User: The target is a DUF3768 domain-containing protein from Acaryochloris: MTITEATQATTIAQLNDRFRQGDHTLGQVYTTQLVQGLSSEEQQELFRLVRTFDDFNLSNDPRGEHNFGRIKFKGEVFNFKIDYYSPDLIHGSEDPEDLTITIRVLTLMHSSEY

The starting design is an antibody Fv: VH: QVQLQESGPGLVKPSETLSLTCTVSGFSVSNSNLHWVRQAPGKGLEWLGVILNSDNIHYNTPFTSRLTISVDTSKNQFSLKLSSVTAADTAVYYCARTDSLAIAHWGQGTLVTVSS VL: EIVLTQSPDFQSVTPKEKVTITCRASQSVSDVLHWYQQKPDQSPKLLIKHADELESGIPSRFSGSGSGTDFTLTINSLEAEDAATYYCQQFYDLPVTFGQGTKLEIK

A model of the two together, with the target as the first chain:
């Protein structure tokens, strides 16, 4: 990883952490069918685990962007993933650090849906 | 079907460059995390390095001065060059792919012998 | 670099017995510890990922446990086909490292 790439990943990680931890001015949050099938209480706890997640490592976060994580919950594995879109929500962002051209999308899913 | 296959010369002379190619099918090298791992005869597994989605490359520390990992997206190939080889570089060389956050898909391996 | 130390290095085992292999990491690797089986002249085969998640197609007699620094691979009724060398591997931090291996033979 070059110095420029490492610096860029750190900034992206900070933005992704803000978004995941509740700053929804940065984007939108979605759940998949299996997550929607959980009880309201289970979904609340799963989102709490997403907000407090800090186990980023080489396997789940090889670029240091903090844009993916695995959560073990009630004997199952769930993933969160953050994608970077342009404001049209169709095309990818040209620069994930530029909030004027980037809408983040967090998807919380069962690992089988990934 | 995901497949990886190593190819290259089985014999390399000391001080020369060991060059291997991994040809892949069932996925694109450009959006994959791809590893080289080797195993000296009778010894354990040694990780050499990884390329992340044909962009970011990380080498194991002892190899940083001698090892080059690269991709050719047009041929869907992933390559290794190890310069200045000695007998200590004699090993079976594997290419491998991360899937579901673990190194899950391995080539069958190719033995490279370094001998004069 | 994170050193993985397996125990034992070698074990001769009777079929149908329970086998336990341990892996100790020099620092925490969370649950990012994977187990591989390697038979002579074959590539490594992923058995267990993330300490305790059985890979698809692997027999249920294989299981894993642990987190942090201490991990265990268990074969809960050894079959003759399980004679192999077993490796733990961490993918938590660079460089990626493997344990030294545990060779199982059938008595």
């Amino acid at each position: 990883m070059t110095i420029t790439e490492a610096t860029q990943a750190t900034t992206i990680a900070q933005l992704n952490d803000r978004f995941r931890q509740g700053d929804h001015t940065l984007g939108q949050v979605y759940t998949t069918q299996l997550v929607q099938g959980l009880s309201s209480e289970e979904q609340q706890e799963l989102f709490r685990l997403v907000r407090t997640f800090d186990d980023f490592n080489l396997s789940n976060d090889p670029r240091g962007e903090h844009n993916f994580g695995r959560i073990k919950f009630k004997g199952e594995v769930f993933n969160f993933k953050i994608d970077y879109y342009s404001p049209d929500l169709i095309h990818g962002s040209e620069d994930p650090e530029d909030l004027t051209i980037t809408i983040r999308v967090l998807t919380l899913m069962h690992s089988s849906e990934y | 079907q995901v497949q990886l296959q190593e190819s290259g010369p089985g014999l390399v002379k000391p001080s020369e460059t060991l060059s291997l190619t991994c040809t892949v099918s069932g996925f694109s090298v450009s959006n994959s995390n791809l590893h080289w791992v080797r195993q000296a005869p009778g010894k354990g597994l040694e990780w050499l390095g990884v390329i992340l989605n044909s962009d970011n490359i990380h080498y194991n520390t002892p190899f940083t001065s001698r090892l080059t990992i690269s991709v050719d997206t047009s041929k869907n190939q992933f390559s290794l060059k190890l310069s200045s080889v000695t007998a200590a570089d004699t090993a079976v060389y594997y290419c491998a792919r991360t899937d579901s956050l673990a190194i899950a898909h391995w080539g069958q391996g190719t033995l490279v012998t370094v001998s004069s | 670099e994170i050193v993985l130390t397996q125990s034992p290095d070698f074990q001769s085992v009777t079929p149908k017995e329970k086998v336990t292999i341990t892996c100790r990491a020099s620092q925490s690797v969370s649950d990012v510890l994977h187990w591989y089986q390697q038979k002579p002249d074959q590539s490594p085969k992923l058995l267990i990922k993330h300490a305790d998640e059985l890979e698809s197609g692997i027999p249920s007699r294989f299981s894993g446990s642990g987190s942090g620094t201490d991990f265990t691979l268990t074969i809960n009724s050894l079959e003759a086909e399980d004679a192999a060398t077993y490796y733990c591997q961490q993918f938590y931090d660079l460089p990626v490292t493997f344990g030294q291996g545990t060779k199982l033979e059938i008595k």

How does it sit on the target?

Expert: The complexes are modeled, so every binding outcome is a prediction rather than a measurement. Numbering runs sequentially along each chain, with binder residues marked VH or VL.

VL F91, Y92 and L94 in CDR-L3 lie against the target loop at N57, L58 and S59, and VH L52 touches target P62. VH L101 spans that loop and the strand carrying target F68 and R70. VL D31, D52 and E53 form salt bridges with target K72, and VL E53 also pairs with R70. This design is our first reference.

User: What does VH S100D do in the first round?

Expert: It is expected to enhance affinity. The serine in CDR-H3 has no stable target contact, whereas aspartate forms a salt bridge with target R70. That charge pair probably outweighs the contact VH L101 loses with target F68. This variant becomes the reference.

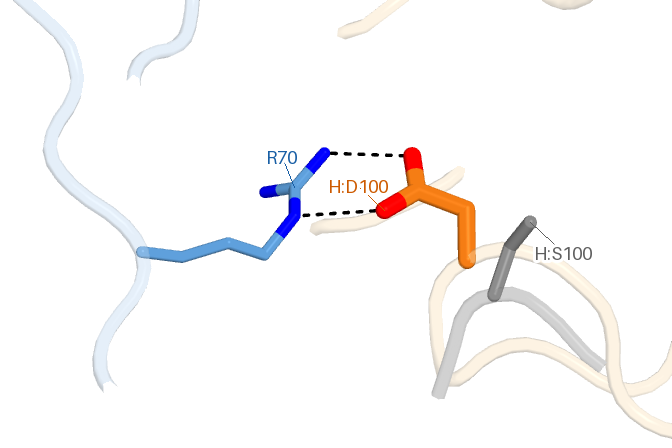
VH S100D is shown beside target R70, with the old side chain gray, the new one orange and the target blue. Here and below, any dashes link polar atoms that lie close in one sampled model; the text counts only contacts that most of the models share.

User: What about VL D52N together with VL L94D?

Expert: The pair is expected to enhance affinity, and both changes carry forward. In CDR-L2, VL N52 hydrogen-bonds to target K72 in place of a salt bridge. VL D94 only grazes target L58, against which the leucine rests, while VH L101 gains contact with target S59 and F68. This round alone cannot assign the credit.

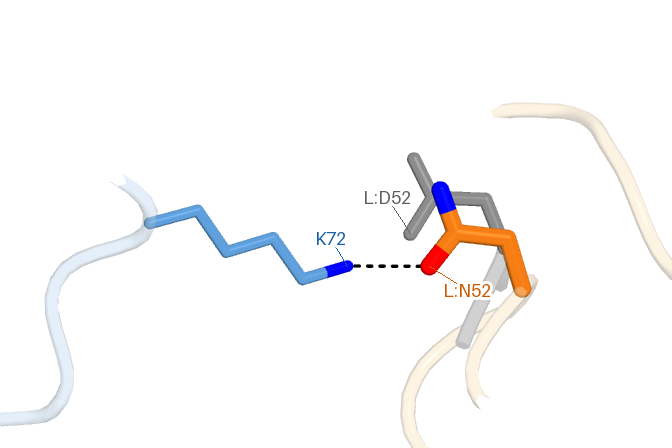
VL D52N is shown with target K72.

User: And VL N52D?

Expert: Restoring aspartate is expected to enhance affinity. The hydrogen bond to target K72 becomes a salt bridge again, suggesting that charge matters here. It also points to VL L94D as the source of the previous gain, though that residue's own contacts do not explain why. The reference now carries VH S100D and VL L94D.

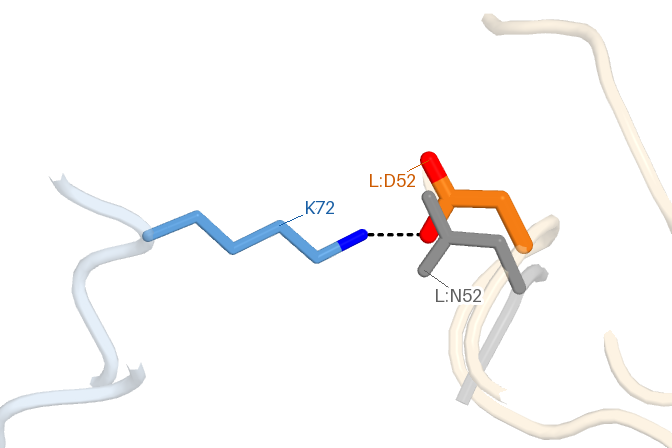
VL N52D is shown with target K72.

User: How does VL V32L fare?

Expert: It is expected to reduce affinity sharply. Valine in CDR-L1 just brushes target N57 and S59. Leucine settles against N57, and some contacts appear elsewhere, but VH L101 loses its packing against target S59 and R70. The extra bulk may disturb the neighboring fit, so valine stays.

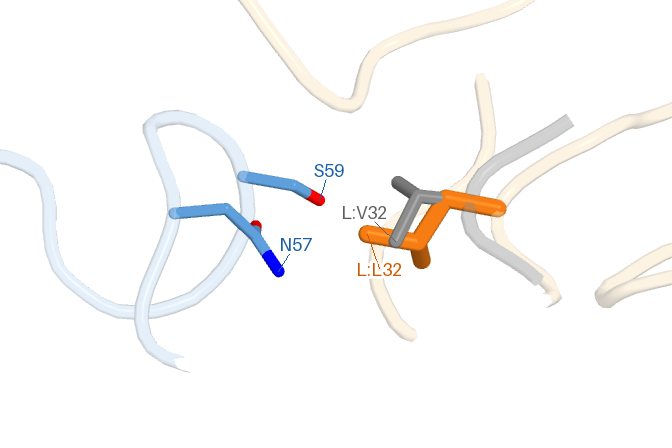
VL V32L is shown with target N57 and S59.

User: What happens with VL F91N?

Expert: This change is expected to reduce affinity and is dropped. Asparagine keeps the backbone hydrogen bond to target S59 but loses the ring's packing against L58 and S59. A small polar side chain seems a poor substitute for that nonpolar surface.

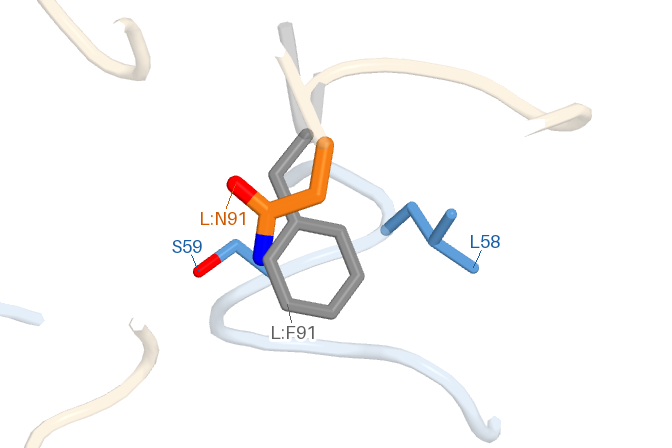
VL F91N is shown with target L58 and S59.

User: And VL S30L?

Expert: Leucine here is expected to reduce affinity. Serine in CDR-L1 hydrogen-bonds to target D55, while leucine merely leans on it. Although VL D31 no longer sits close to that like charge, replacing a carboxylate's polar partner with hydrocarbon probably costs more. The reference keeps serine.

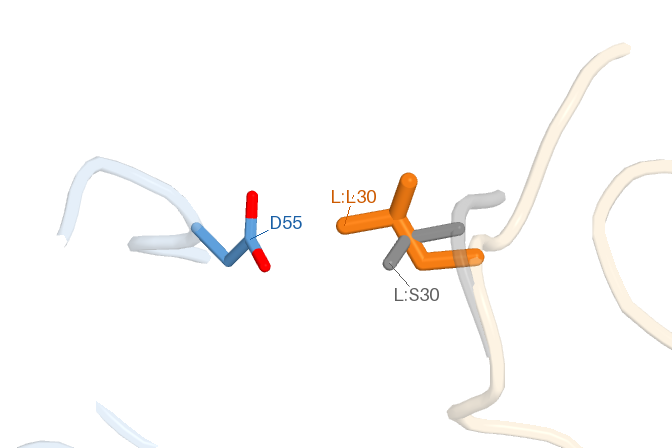
VL S30L is shown with target D55.

User: What does VL D93S do?

Expert: Affinity is expected to stay about the same, so the reference stands. Both residues at this CDR-L3 position only skim target L58, and the added packing of VL D94 against L58 brings no evident benefit.

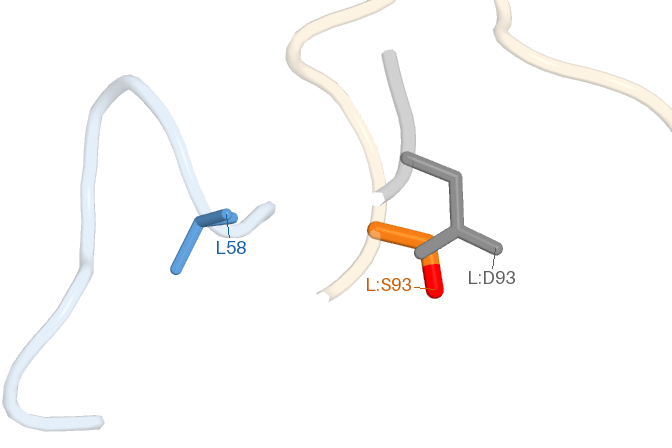
VL D93S is shown with target L58.

User: How about VL D52T?

Expert: It is expected to reduce affinity. Like asparagine, threonine offers target K72 a hydrogen bond instead of a salt bridge. Both neutral residues trail aspartate, which supports a preference for negative charge. Aspartate stays.

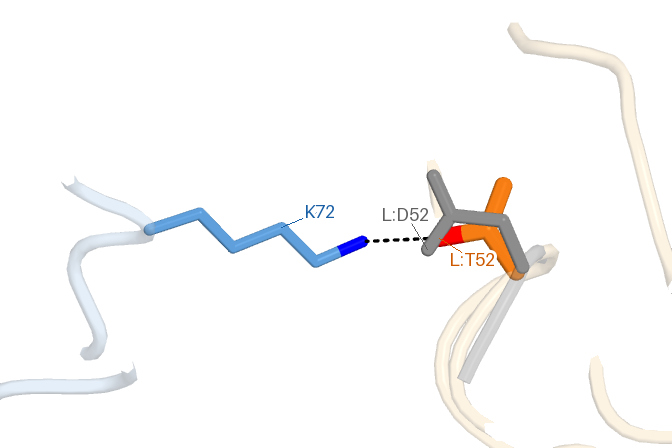
VL D52T is shown with target K72.

User: And VH D100L?

Expert: That change is expected to reduce affinity and is not kept. Leucine gives up the salt bridge to target R70 and finds no lasting contact. Packing also disappears between VH L101 and target S59, and between VL E53 and target K72. With serine and leucine both behind aspartate, charge is the likely advantage.

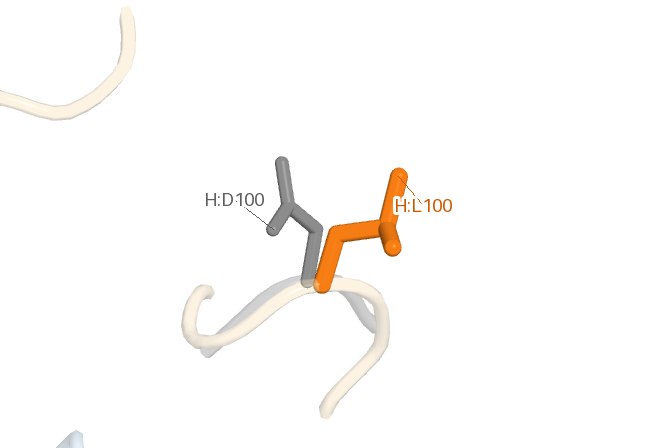
VH D100L is shown with the old binder laid onto the new pose and no target residue close enough to draw.

User: What comes of VH L101T?

Expert: Threonine is expected to reduce affinity greatly. Leucine lies across target S59, N60 and R70, whereas threonine reaches only S59. The shorter, more polar side chain probably underfills this space, and a new hydrogen bond from VL H50 to target R70 does not compensate. Leucine remains.

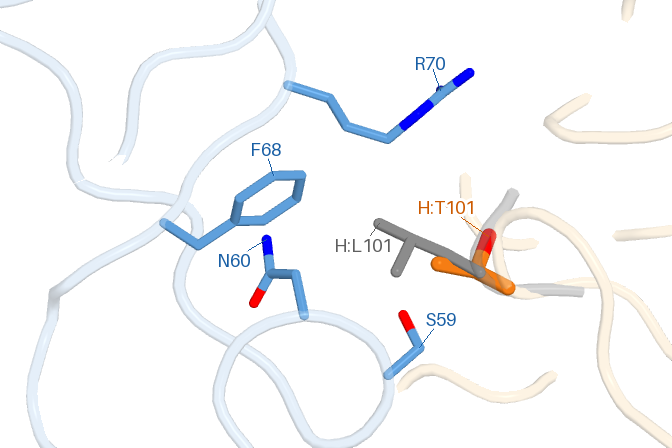
VH L101T is shown with target S59, N60, F68 and R70.

User: What about VL D93F?

Expert: It is expected to leave affinity essentially unchanged. Even the large ring hardly meets target L58, suggesting that this side chain contributes little. VL Y92 gains a hydrogen bond to target D55 and VL D94 rests against target L58, but the reference stays as it is.

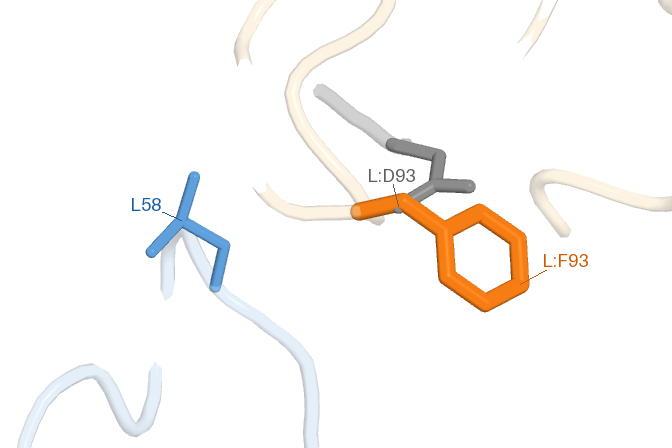
VL D93F is shown with target L58.

User: And VH L52F?

Expert: Phenylalanine is expected to enhance affinity. In the reference, this CDR-H2 leucine touches target P62 and makes a backbone hydrogen bond with R63. The ring loses that bond but covers both L58 and P62, so broader nonpolar contact is the likely gain. The change joins the reference.

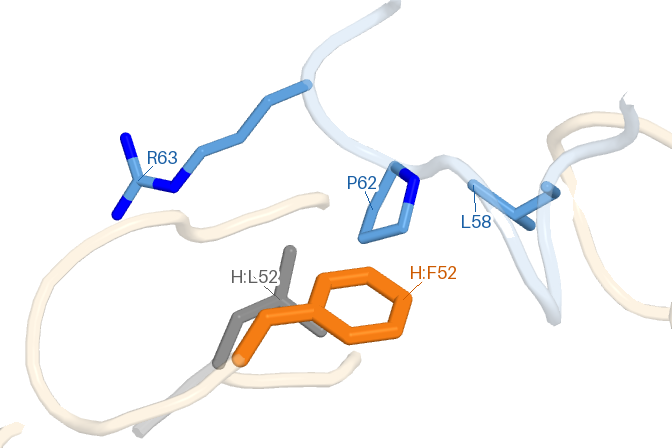
VH L52F is shown with target L58, P62 and R63.

User: How do VL E53W and VL F91G fare together?

Expert: They are expected to reduce affinity severely, and neither is kept. Tryptophan in CDR-L2 lies against target K72, G75, E76 and V77 but forfeits the salt bridges to R70 and K72. Glycine hydrogen-bonds to target S59 through its backbone but lacks the ring's packing against L58 and S59. Either loss could matter, and this round cannot separate them.

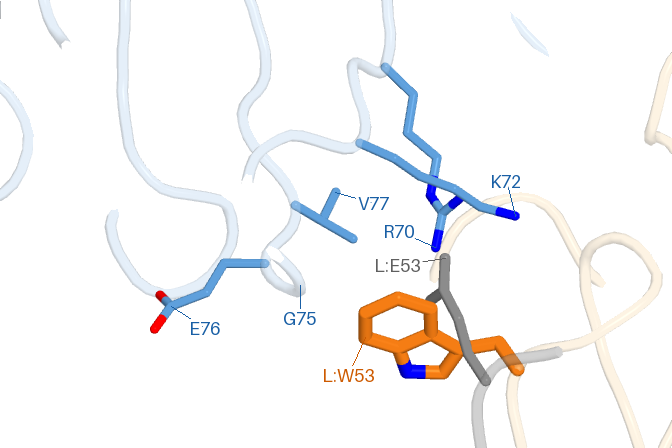
VL E53W is shown with target R70, K72, G75, E76 and V77.

User: What about VL F91N with VL Y92R?

Expert: This combination is expected to reduce affinity, leaving the reference in place. Asparagine again loses packing against target L58 and S59. Arginine preserves tyrosine's contact with target N57 and backbone bond to L58, and adds a salt bridge to target D55. VH H58 also meets target L58. These additions apparently fail to offset the missing VL F91 ring, though arginine's effect alone is unknown.

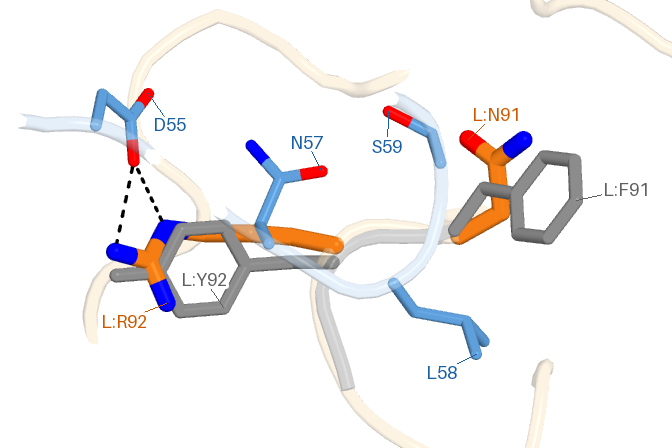
VL Y92R and VL F91N are shown with target D55, N57, L58 and S59.

User: And VL D93P?

Expert: Proline is expected to reduce affinity markedly and is set aside. The faint contact with target L58 vanishes, VH H58 gains contact with that leucine, and VH L101 trades packing against target S59 for a backbone hydrogen bond. Those shifts hardly explain so large an effect. Since serine and phenylalanine are tolerated, proline's constrained backbone may distort CDR-L3 beside VL F91 and Y92.

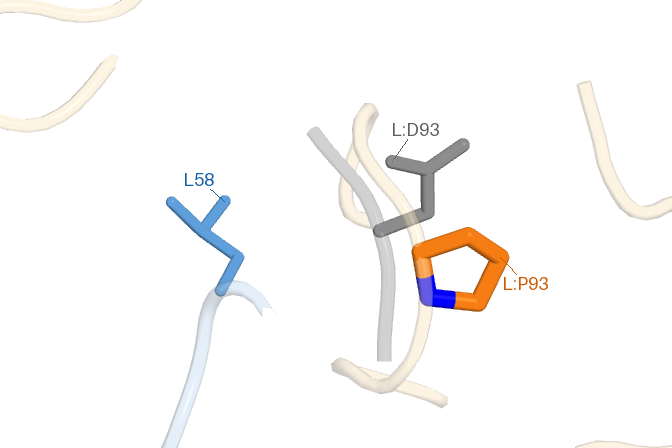
VL D93P is shown with target L58.

User: Which design comes out best overall?

Expert: The one combining VH L52F, VH S100D and VL L94D, which together are expected to enhance affinity greatly over the start: VH: QVQLQESGPGLVKPSETLSLTCTVSGFSVSNSNLHWVRQAPGKGLEWLGVIFNSDNIHYNTPFTSRLTISVDTSKNQFSLKLSSVTAADTAVYYCARTDDLAIAHWGQGTLVTVSS VL: EIVLTQSPDFQSVTPKEKVTITCRASQSVSDVLHWYQQKPDQSPKLLIKHADELESGIPSRFSGSGSGTDFTLTINSLEAEDAATYYCQQFYDDPVTFGQGTKLEIK

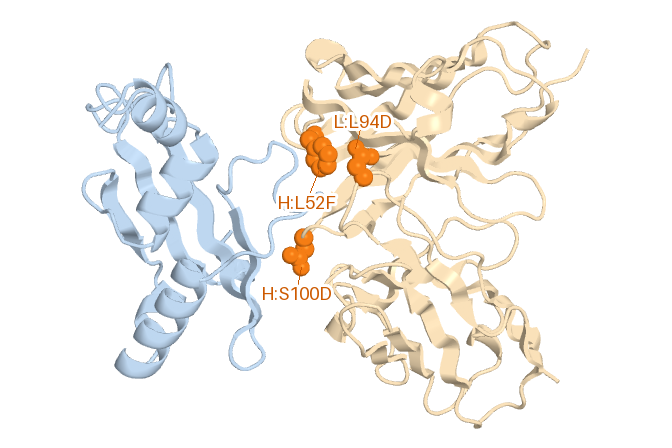
The whole final complex is shown with the target pale blue, the binder pale orange and side chains that differ from the start as orange spheres.

User: What does this target want from a binder?

Expert: The predictions favor acidic side chains facing the target's basic strand: VH D100 for R70, VL D31 and D52 for K72, and VL E53 for both. In the confidently modeled final interface, VH D55 also pairs with target R63.

Along the target loop from L58 to P62, they favor large nonpolar side chains, with phenylalanine at VH 52 and VL 91 and leucine at VH 101, supported by backbone hydrogen bonds from VL F91 and Y92. VL 94 is an exception, where aspartate is preferred to leucine. Serine at VL 30 suits target D55, and VL 93 accepts varied side chains.

The predictions argue against neutralizing VH D100 or VL D52, shrinking VH L101 or VL F91, placing leucine at VL 30 or 32, and putting proline at VL 93.